The target was a HEAT repeat domain-containing protein from Nitrospirales.

Target sequence: MYIKTDPKNSEGSSRTLLFHQDPDIRLDAALQLGGDTNRIADQRLALEALTTALEDPCSTVQEAVLQSLMRMSVKNG

Starting binder sequence: SSSSSSSSSEKKEILEYIIKAIEARIERLEYIIEELKKDDYYYYETAEIIAYLARRLERLQRALRVFKEKLKEQQ

The predicted pose of the binder on its target:
């Protein structure tokens, strides 16, 4: 059995966070976006997706979004 | 030993971006809640929606305070 998922890079995680119908999958994407800060372009994409997802109707997803935003705000460069 | 000044400036920009995004969402939620409260006819569904939105508003308000405290630390 194959599980088809979007790529685990910042572009794929951003699409998943914003558009996936399953809140558990959106939650995982939110956490992944907060964990990868290696590239500046990926950081801005993640920031844009996370701030947009502050409107996510699922409270646990919104909390994960806020946690990831906090992680991004304290990371060095 | 210390990191470059561009790293410090970048953290400030990130915090300001996050703060502005949270403030925009708070303003939108306050508007929606106030519009829902203007409904003179009280429905269970309306009360549940208001309670749900109020919990989200409180969460954003708490997060905003934390991010603003962190921005102060960048001064």
């Amino acid at each position: 059995m194959y599980i088809k998922t979007d790529p685990k890079n910042s572009e794929g995680s951003s699409r998943t966070l914003l558009f996936h119908q399953d809140p558990d999958i959106r939650l995982d994407a939110a956490l992944q976006l907060g964990g990868d800060t290696n590239r500046i372009a990926d950081q801005r994409l993640a920031l844009e997706a996370l701030t947009t997802a502050l409107e996510d109707p699922c409270s646990t997803v919104q909390e994960a979004v806020l946690q990831s935003l906090m992680r991004m705000s304290v990371k060095n460069g | 030993s210390s990191s470059s000044s561009s790293s410090s400036s970048e953290k400030k920009e990130i915090l300001e971006y996050i703060i502005k995004a949270i403030e925009a969402r708070i303003e939108r939620l306050e508007y929606i809640i106030e519009e829902l409260k203007k409904d003179d006819y009280y429905y269970y569904e309306t009360a549940e929606i208001i309670a749900y939105l109020a919990r989200r508003l409180e969460r954003l308000q708490r997060a905003l305070r934390v991010f603003k405290e962190k921005l102060k630390e960048q001064q």

All structures and outcomes described here were predicted by computation, not measured by experiment.

Trial 1 made the binder mutation I22K, which greatly diminished predicted binding relative to the starting design, the first parent sequence. Ile22, on the binder's first helix, had only grazed target Leu54 and Leu66, yet the variant could not be placed reliably on the target. A lightly contacting residue can still sit in hydrophobic surroundings, and the likely problem was the cost of burying a charge there.

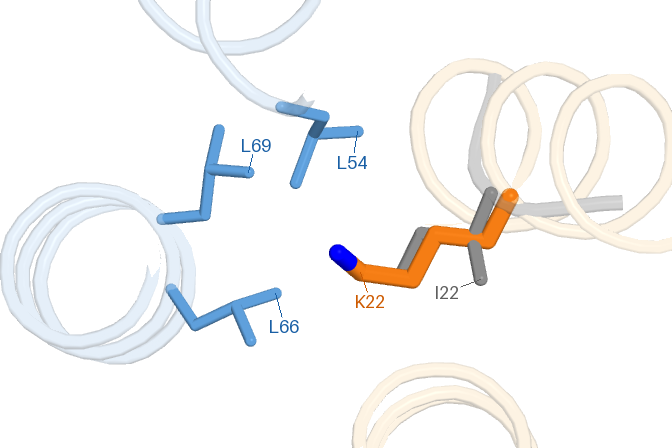
I22K overlaid on the parent pose near target Leu54, Leu66 and Leu69, with the old side chain gray, the new one orange and target residues blue. Each close-up shows one of several predicted models, with close polar atoms joined by dashes; only those that persist from model to model count as bonds in the text.

In trial 2, the R59P variant's computed affinity declined relative to the parent sequence. Arg59, on the binder's second helix, had hydrogen-bonded to target Gln62, formed a salt bridge with Glu63 and packed against Glu63 and Leu66. Proline only brushed target Gln62 and Leu66, while binder Arg56 traded its bonds to the target backbone for one to Gln62. Proline lacks both arginine's charge and the backbone NH that supports a helix, so either loss could have mattered.

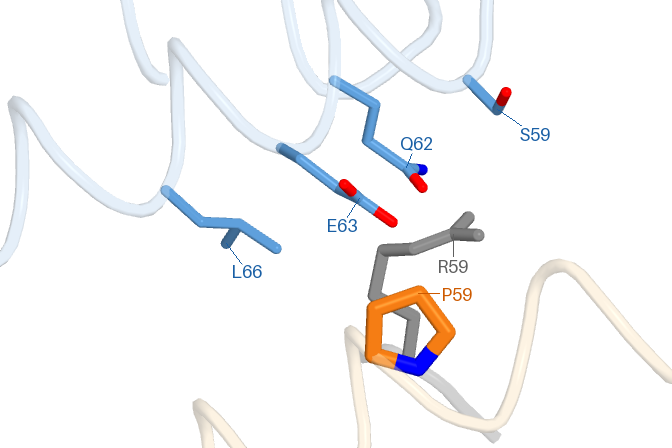
R59P beside target Ser59, Gln62, Glu63 and Leu66.

Trial 3 combined I14V+Y17K+Y52F+F67W, and the variant was predicted to associate far less readily than the parent sequence. Binder Ile14 and Tyr17 had covered target Leu47, binder Tyr52 had bonded to the backbone of target Pro57, and binder Phe67 had rested against target Leu69, Met70 and Ser73. No dependable complex emerged, so the added charge, the missing hydroxyls and the changes in size could not be weighed separately.

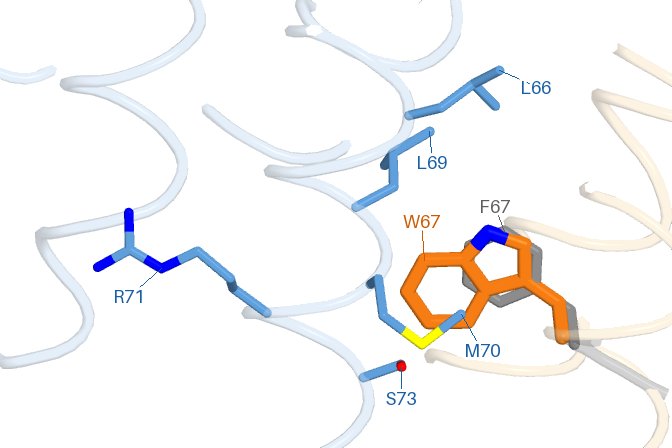
F67W overlaid on the parent pose, with target Leu66, Leu69, Met70 and Ser73.

Trial 4 tested Y17N, which in the model looked like a much worse binder than the parent sequence. The binder's Tyr17 had lain across target Leu47 and Thr51, and with asparagine there was no credible bound arrangement. A short, strongly polar amide was probably a poor cover for the leucine side chain and the threonine methyl group.

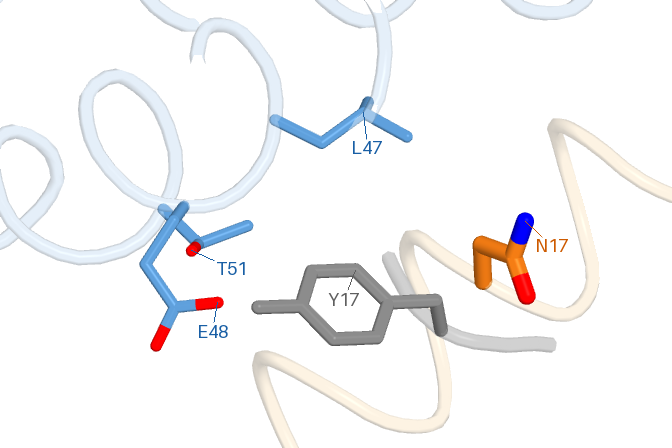
Y17N with target Leu47, Glu48 and Thr51.

In trial 5, I18M+L60T+A63M+K70N conferred sharply diminished predicted binding compared with the parent sequence. Binder Ile18 had contacted target Leu47 and Leu69, binder Leu60 and Ala63 had met target Leu66, and binder Lys70 had lain along target Met70 and Val74. The variant's position was uncertain. Altering both size and polarity along this hydrophobic stretch plausibly spoiled the fit, though no single mutation could be blamed.

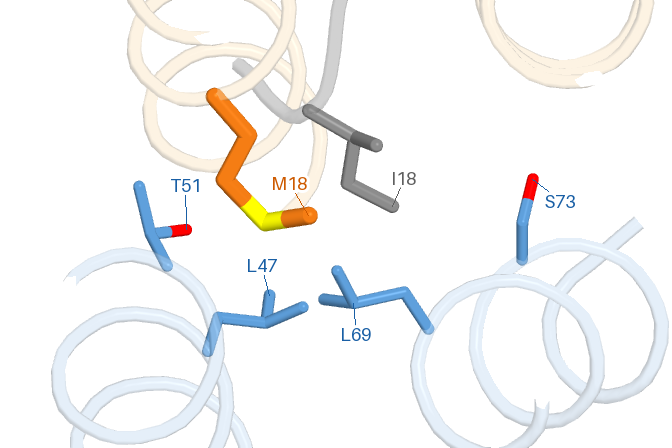
I18M among target Leu47, Thr51, Leu69 and Ser73.

Trial 6 introduced A21V, and modelled affinity fell below that of the parent sequence. Valine sat against target Thr51 as alanine had, but the binder shifted. Some contacts formed, including a salt bridge from binder Arg56 to target Glu55, while binder Tyr17 left target Thr51 and binder Tyr52 lost its bond to target Pro57. This suggested that a small side chain at position 21 let the first helix settle close to the target.

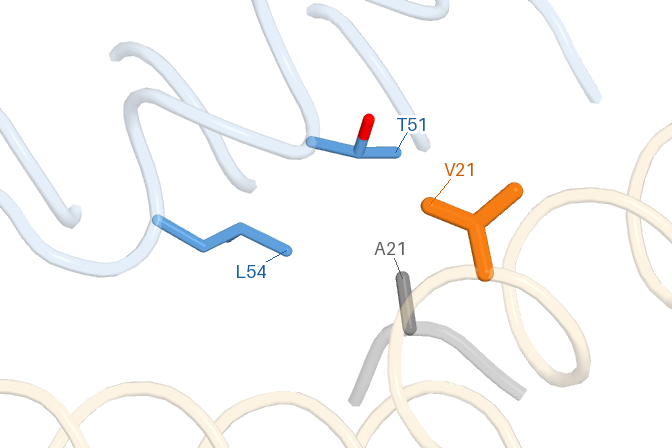
A21V next to target Thr51 and Leu54.

With A21I+I22F+R59Q+K70M in trial 7, the binder was expected to associate far less readily than the parent sequence. The first two mutations added bulk facing target Thr51, Leu54 and Leu66, the third removed the charge paired with target Glu63, and the last changed the chain beside target Met70 and Val74. Crowding would have been consistent with trial 6, but there was no trustworthy complex in which to check it.

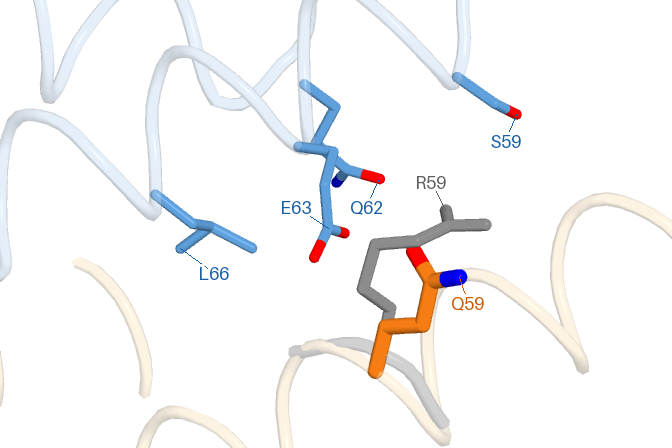
R59Q overlaid on the parent pose, with target Ser59, Gln62, Glu63 and Leu66.

The E10D variant of trial 8 looked, computationally, like neither a better nor a worse binder than the parent sequence, and it was not kept. Binder Glu10 had only skimmed target Ile40 and Gln43, and aspartate made no lasting contact. Shortening this peripheral side chain while keeping its charge apparently gave up little.

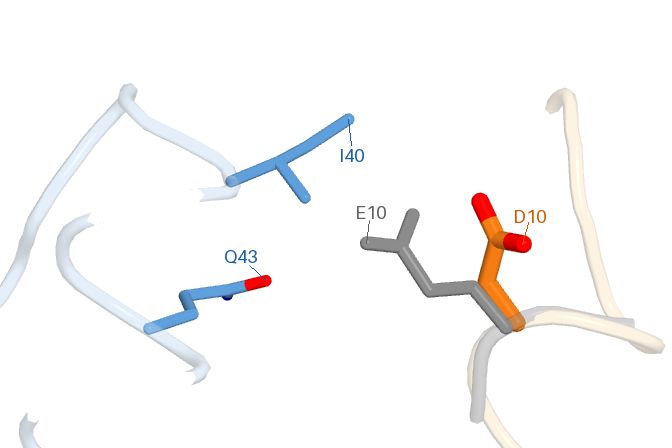
E10D near target Ile40 and Gln43.

In trial 9, R56Y conferred improved predicted binding over the parent sequence. Arg56, on the binder's second helix, had hydrogen-bonded to the backbone of target Leu54 and Asp56. Tyrosine kept the bond to target Leu54 and added packing against Gln62, although binder Arg59 lost its own bond to that glutamine. A rigid ring tipped with a hydroxyl may have suited this site by covering surface while still reaching the backbone. This variant became the parent sequence.

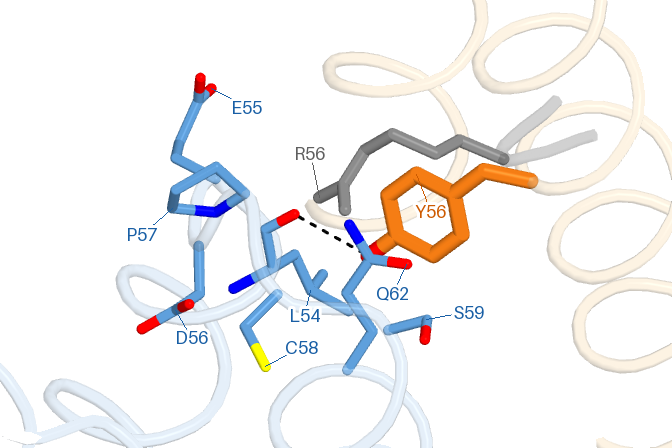
R56Y with target Leu54, Asp56, Pro57, Ser59 and Gln62.

Trial 10 applied Y17T+I22V+R25A+Y52K, and computed affinity dropped far below that of the new parent sequence. Binder Arg25 had bonded to the backbone of target Leu54 and formed a salt bridge with Glu55, packing against both. Binder Tyr17 had covered target Leu47, Glu48 and Thr51, and binder Tyr52 had met target Ser59. Shrinking three first-helix side chains together may have removed too much surface, but the variant had no reliable placement to confirm this.

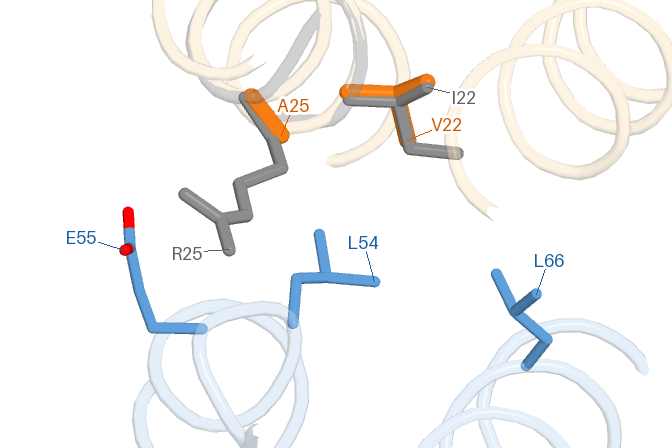
R25A and I22V overlaid on the parent pose, with target Leu54, Glu55 and Leu66.

Trial 11's variant, S7I+Y56R+R59Q+A63M, was predicted to associate much less readily than the parent sequence. The restored binder Arg56 hydrogen-bonded to target Gln62 but not to the Leu54 backbone, and binder Gln59 lost the packing that arginine had made on target Leu66. Binder Met63 reached target Leu66 and Met70, while binder Ile7 found no stable partner. The added methionine contacts evidently did not rescue the combination, although the individual effects remained unresolved.

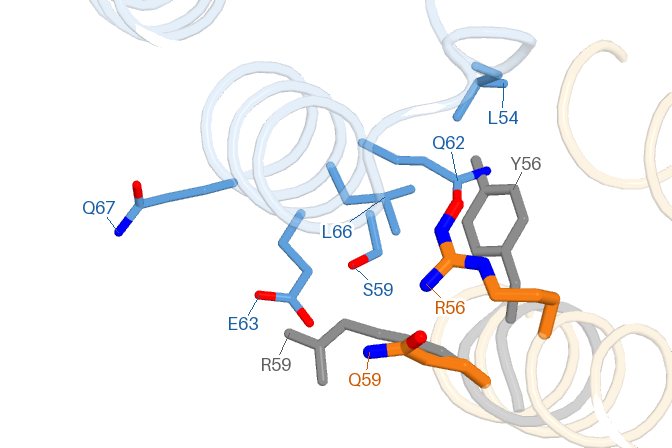
Y56R and R59Q facing target Leu54, Gln62, Glu63 and Leu66.

In trial 12, E10N+K11Q+I32K+K70L looked like a better binder than the parent sequence in the model. Binder Asn10 hydrogen-bonded to target Gln43, and binder Gln11 bonded to the backbone of target Met72, Ser73 and Lys75, where the old residues had made only glancing contact. Binder Leu70 kept the packing on target Met70 and Val74, and position 32 had no steady target contact before or after.

Amides can both donate and accept hydrogen bonds, which suits the exposed backbone where a target helix ends, and leucine offers hydrophobic surface without a charge. Either could have helped, but neither was tested alone. All four mutations joined R56Y in the parent sequence.

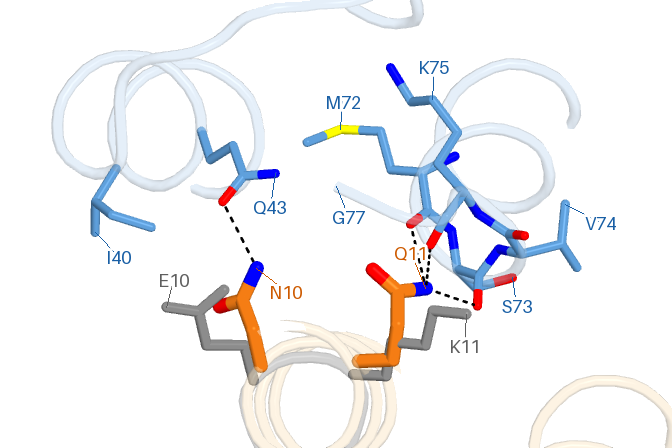
K11Q and E10N with target Gln43, Met72, Ser73 and Lys75.

Judged against this parent sequence, Y17F+I18V+Y56H+V66S in trial 13 diminished predicted binding. Binder Phe17 and His56 preserved the contacts of the tyrosines they replaced. However, binder Val18 no longer reached target Leu47, binder Ser66 scarcely met target Met70, and the salt bridge from binder Arg25 to target Glu55 disappeared. Thinner hydrophobic packing at positions 18 and 66 was a reasonable, though unisolated, explanation.

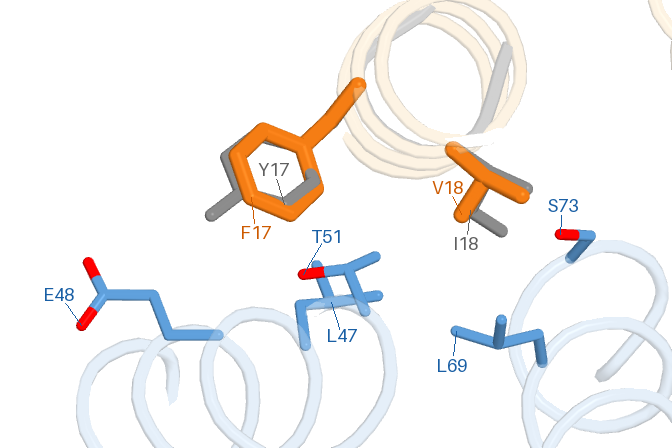
Y17F and I18V beside target Leu47, Glu48, Thr51 and Leu69.

Trial 14 made Y17T+I22V+R25V+Y52K, and modelled affinity was on par with the parent sequence, which was retained. Binder Thr17 still packed against target Leu47, binder Val22 grazed target Leu54, and binder Val25 met target Leu54 and Glu55. Binder Lys52 lost tyrosine's contacts with target Pro57, Ser59 and Gln62. The contrast with trial 10 could have reflected valine rather than alanine at position 25, the mutations inherited from trial 12, or both.

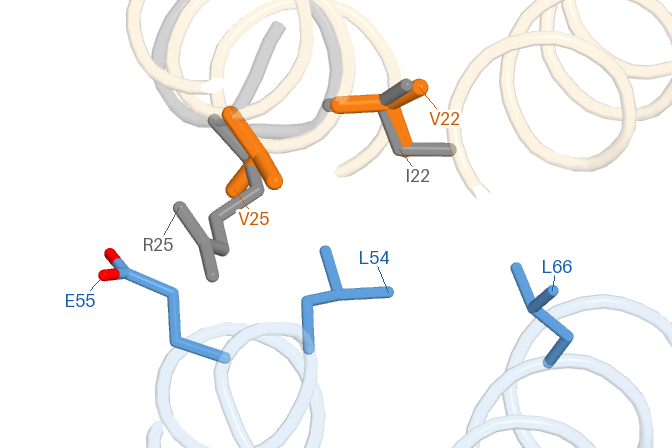
R25V and I22V near target Leu54, Glu55 and Leu66.

In trial 15, the I14L+Y56S+F67Y+L70F variant was expected to associate far less readily than the parent sequence. Binder Ser56 bonded to target Gln62 but lost the ring's packing and the bond to Leu54, and binder Phe70 made only slight contact with target Ser73 and Val74. Binder Leu14 gained target Ser73, and binder Tyr67 bonded to the backbone of target Leu66 and Met70. Meanwhile, binder Asn10 and Gln11 lost their bonds to target Gln43 and Met72, respectively. The new hydrogen bonds apparently could not offset such widespread disruption.

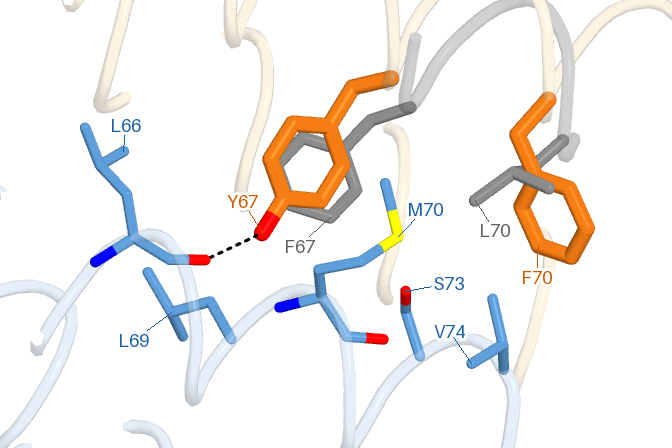
F67Y and L70F against target Leu66, Leu69, Met70, Ser73 and Val74.

Trial 16 tested Y17K alone, which looked in the prediction like a far worse binder than the parent sequence. The binder adopted a different pose, with lysine touching target Thr51 but no longer Leu47 or Glu48. The nearby glutamate did not yield a salt bridge. Since asparagine had also fared badly, whereas threonine had kept its contact with target Leu47 in trial 14, covering that leucine seemed to be this position's main job.

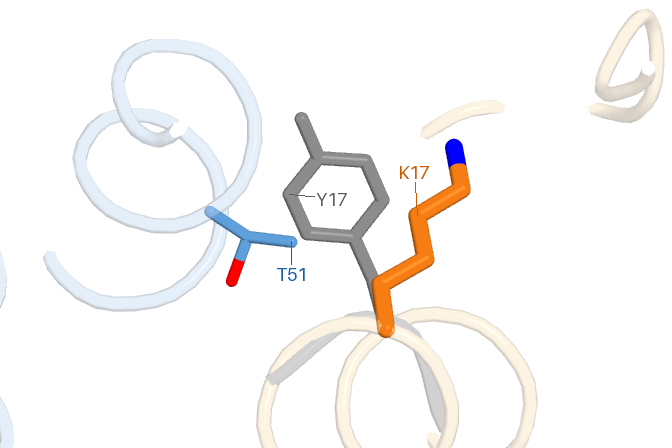
Y17K and target Thr51, with the parent binder overlaid on the variant's pose.

In trial 17, R25V conferred no appreciable change in predicted binding, and the parent sequence stayed in place. Valine gave up the salt bridge to target Glu55 and the backbone bond to Leu54 but still packed against both residues. Arginine's hydrocarbon stem may therefore have been its useful part. Exposed salt bridges often contribute little because water competes for both charges.

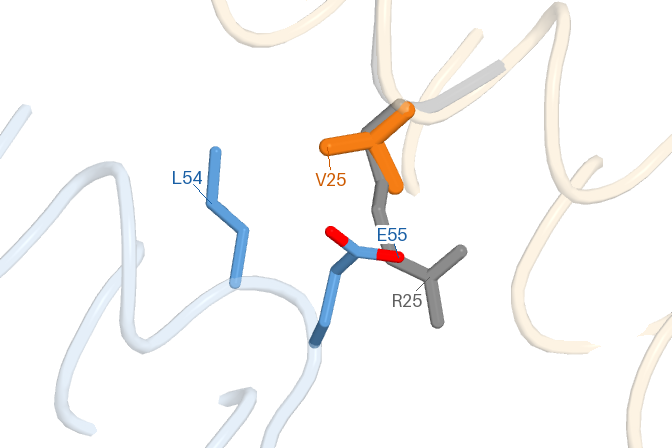
R25V alongside target Leu54 and Glu55.

Trial 18 combined N10D+Q11A+L15N+Y17F, and computed affinity declined relative to the parent sequence. Binder Asp10 lost the bond to target Gln43, and binder Ala11 touched target Asn76 but could not make glutamine's bonds to the backbone. Binder Asn15 replaced packing on target Ser73 with a hydrogen bond, while binder Phe17 retained the ring's contacts. The result fitted a useful role for the amides at positions 10 and 11, without excluding effects from the other mutations.

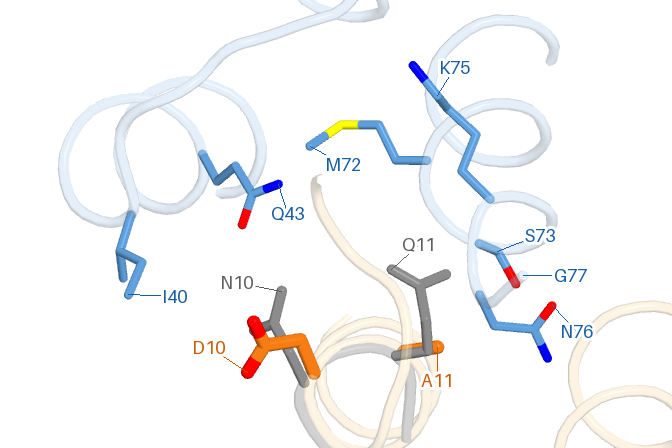
Q11A and N10D with target Gln43, Met72, Ser73, Lys75 and Asn76.

In trial 19, the Y43S variant was predicted to associate about as readily as the parent sequence and was not carried forward. Position 43 lay in a binder loop where neither side chain made steady contact with the target, which probably explained why so large a change in size mattered so little.

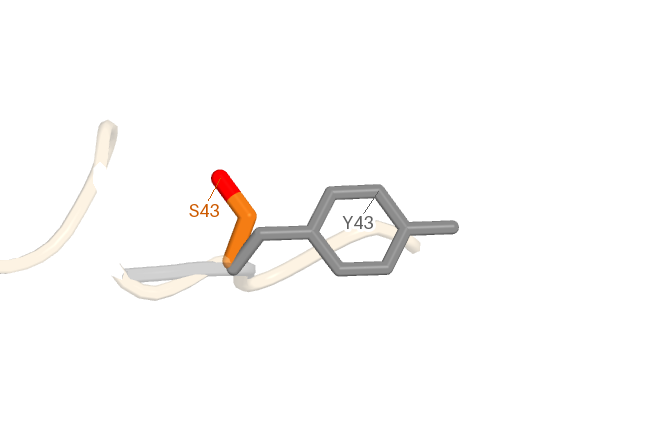
Y43S, with no target residue close enough to be drawn.

The best design overall was the one from trial 12, which carried E10N+K11Q+I32K+R56Y+K70L. It was predicted to bind better than the starting design, and its interface was modelled with confidence.

Final binder sequence: SSSSSSSSSNQKEILEYIIKAIEARIERLEYKIEELKKDDYYYYETAEIIAYLARYLERLQRALRVFKELLKEQQ

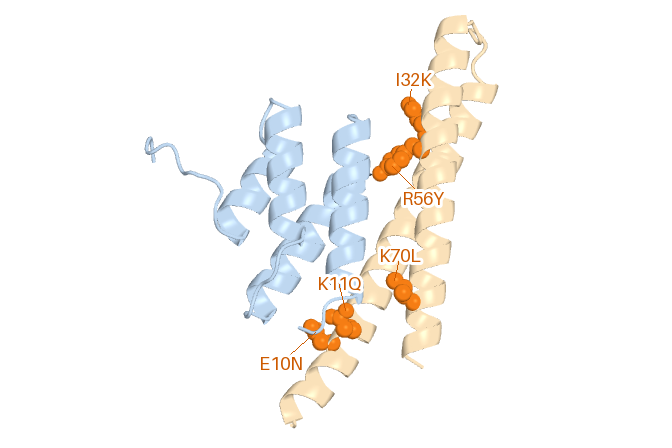
The whole final complex, with the target pale blue, the binder pale orange and side chains that differ from the start as orange spheres.

Taken together, the predictions favored a binder that covered the target's hydrophobic surface and placed hydrogen bonds around its edges. On the first helix, binder Ile14, Tyr17 and Ile18 supplied nonpolar contact with target Leu47, a small Ala21 fitted against target Thr51, and position 22 favored an aliphatic residue. On the second, binder Leu60, Val66, Phe67 and Leu70 covered target Leu66, Leu69, Met70 and Val74, although these positions were only mutated in combinations.

Around that core, the predictions favored tyrosine at binder position 56, reaching target Leu54 and Gln62, and retained arginine at 59, beside target Glu63. Neutral amides at binder positions 10 and 11 appeared to suit target Gln43 and the backbone around Ser73. Position 25 accepted either arginine or valine, both of which packed against target Leu54 and Glu55. The changes to avoid were lysine at 17 or 22, asparagine at 17, extra bulk at 21, proline at 59 and, less certainly, smaller or more polar side chains at 18, 60 and 66.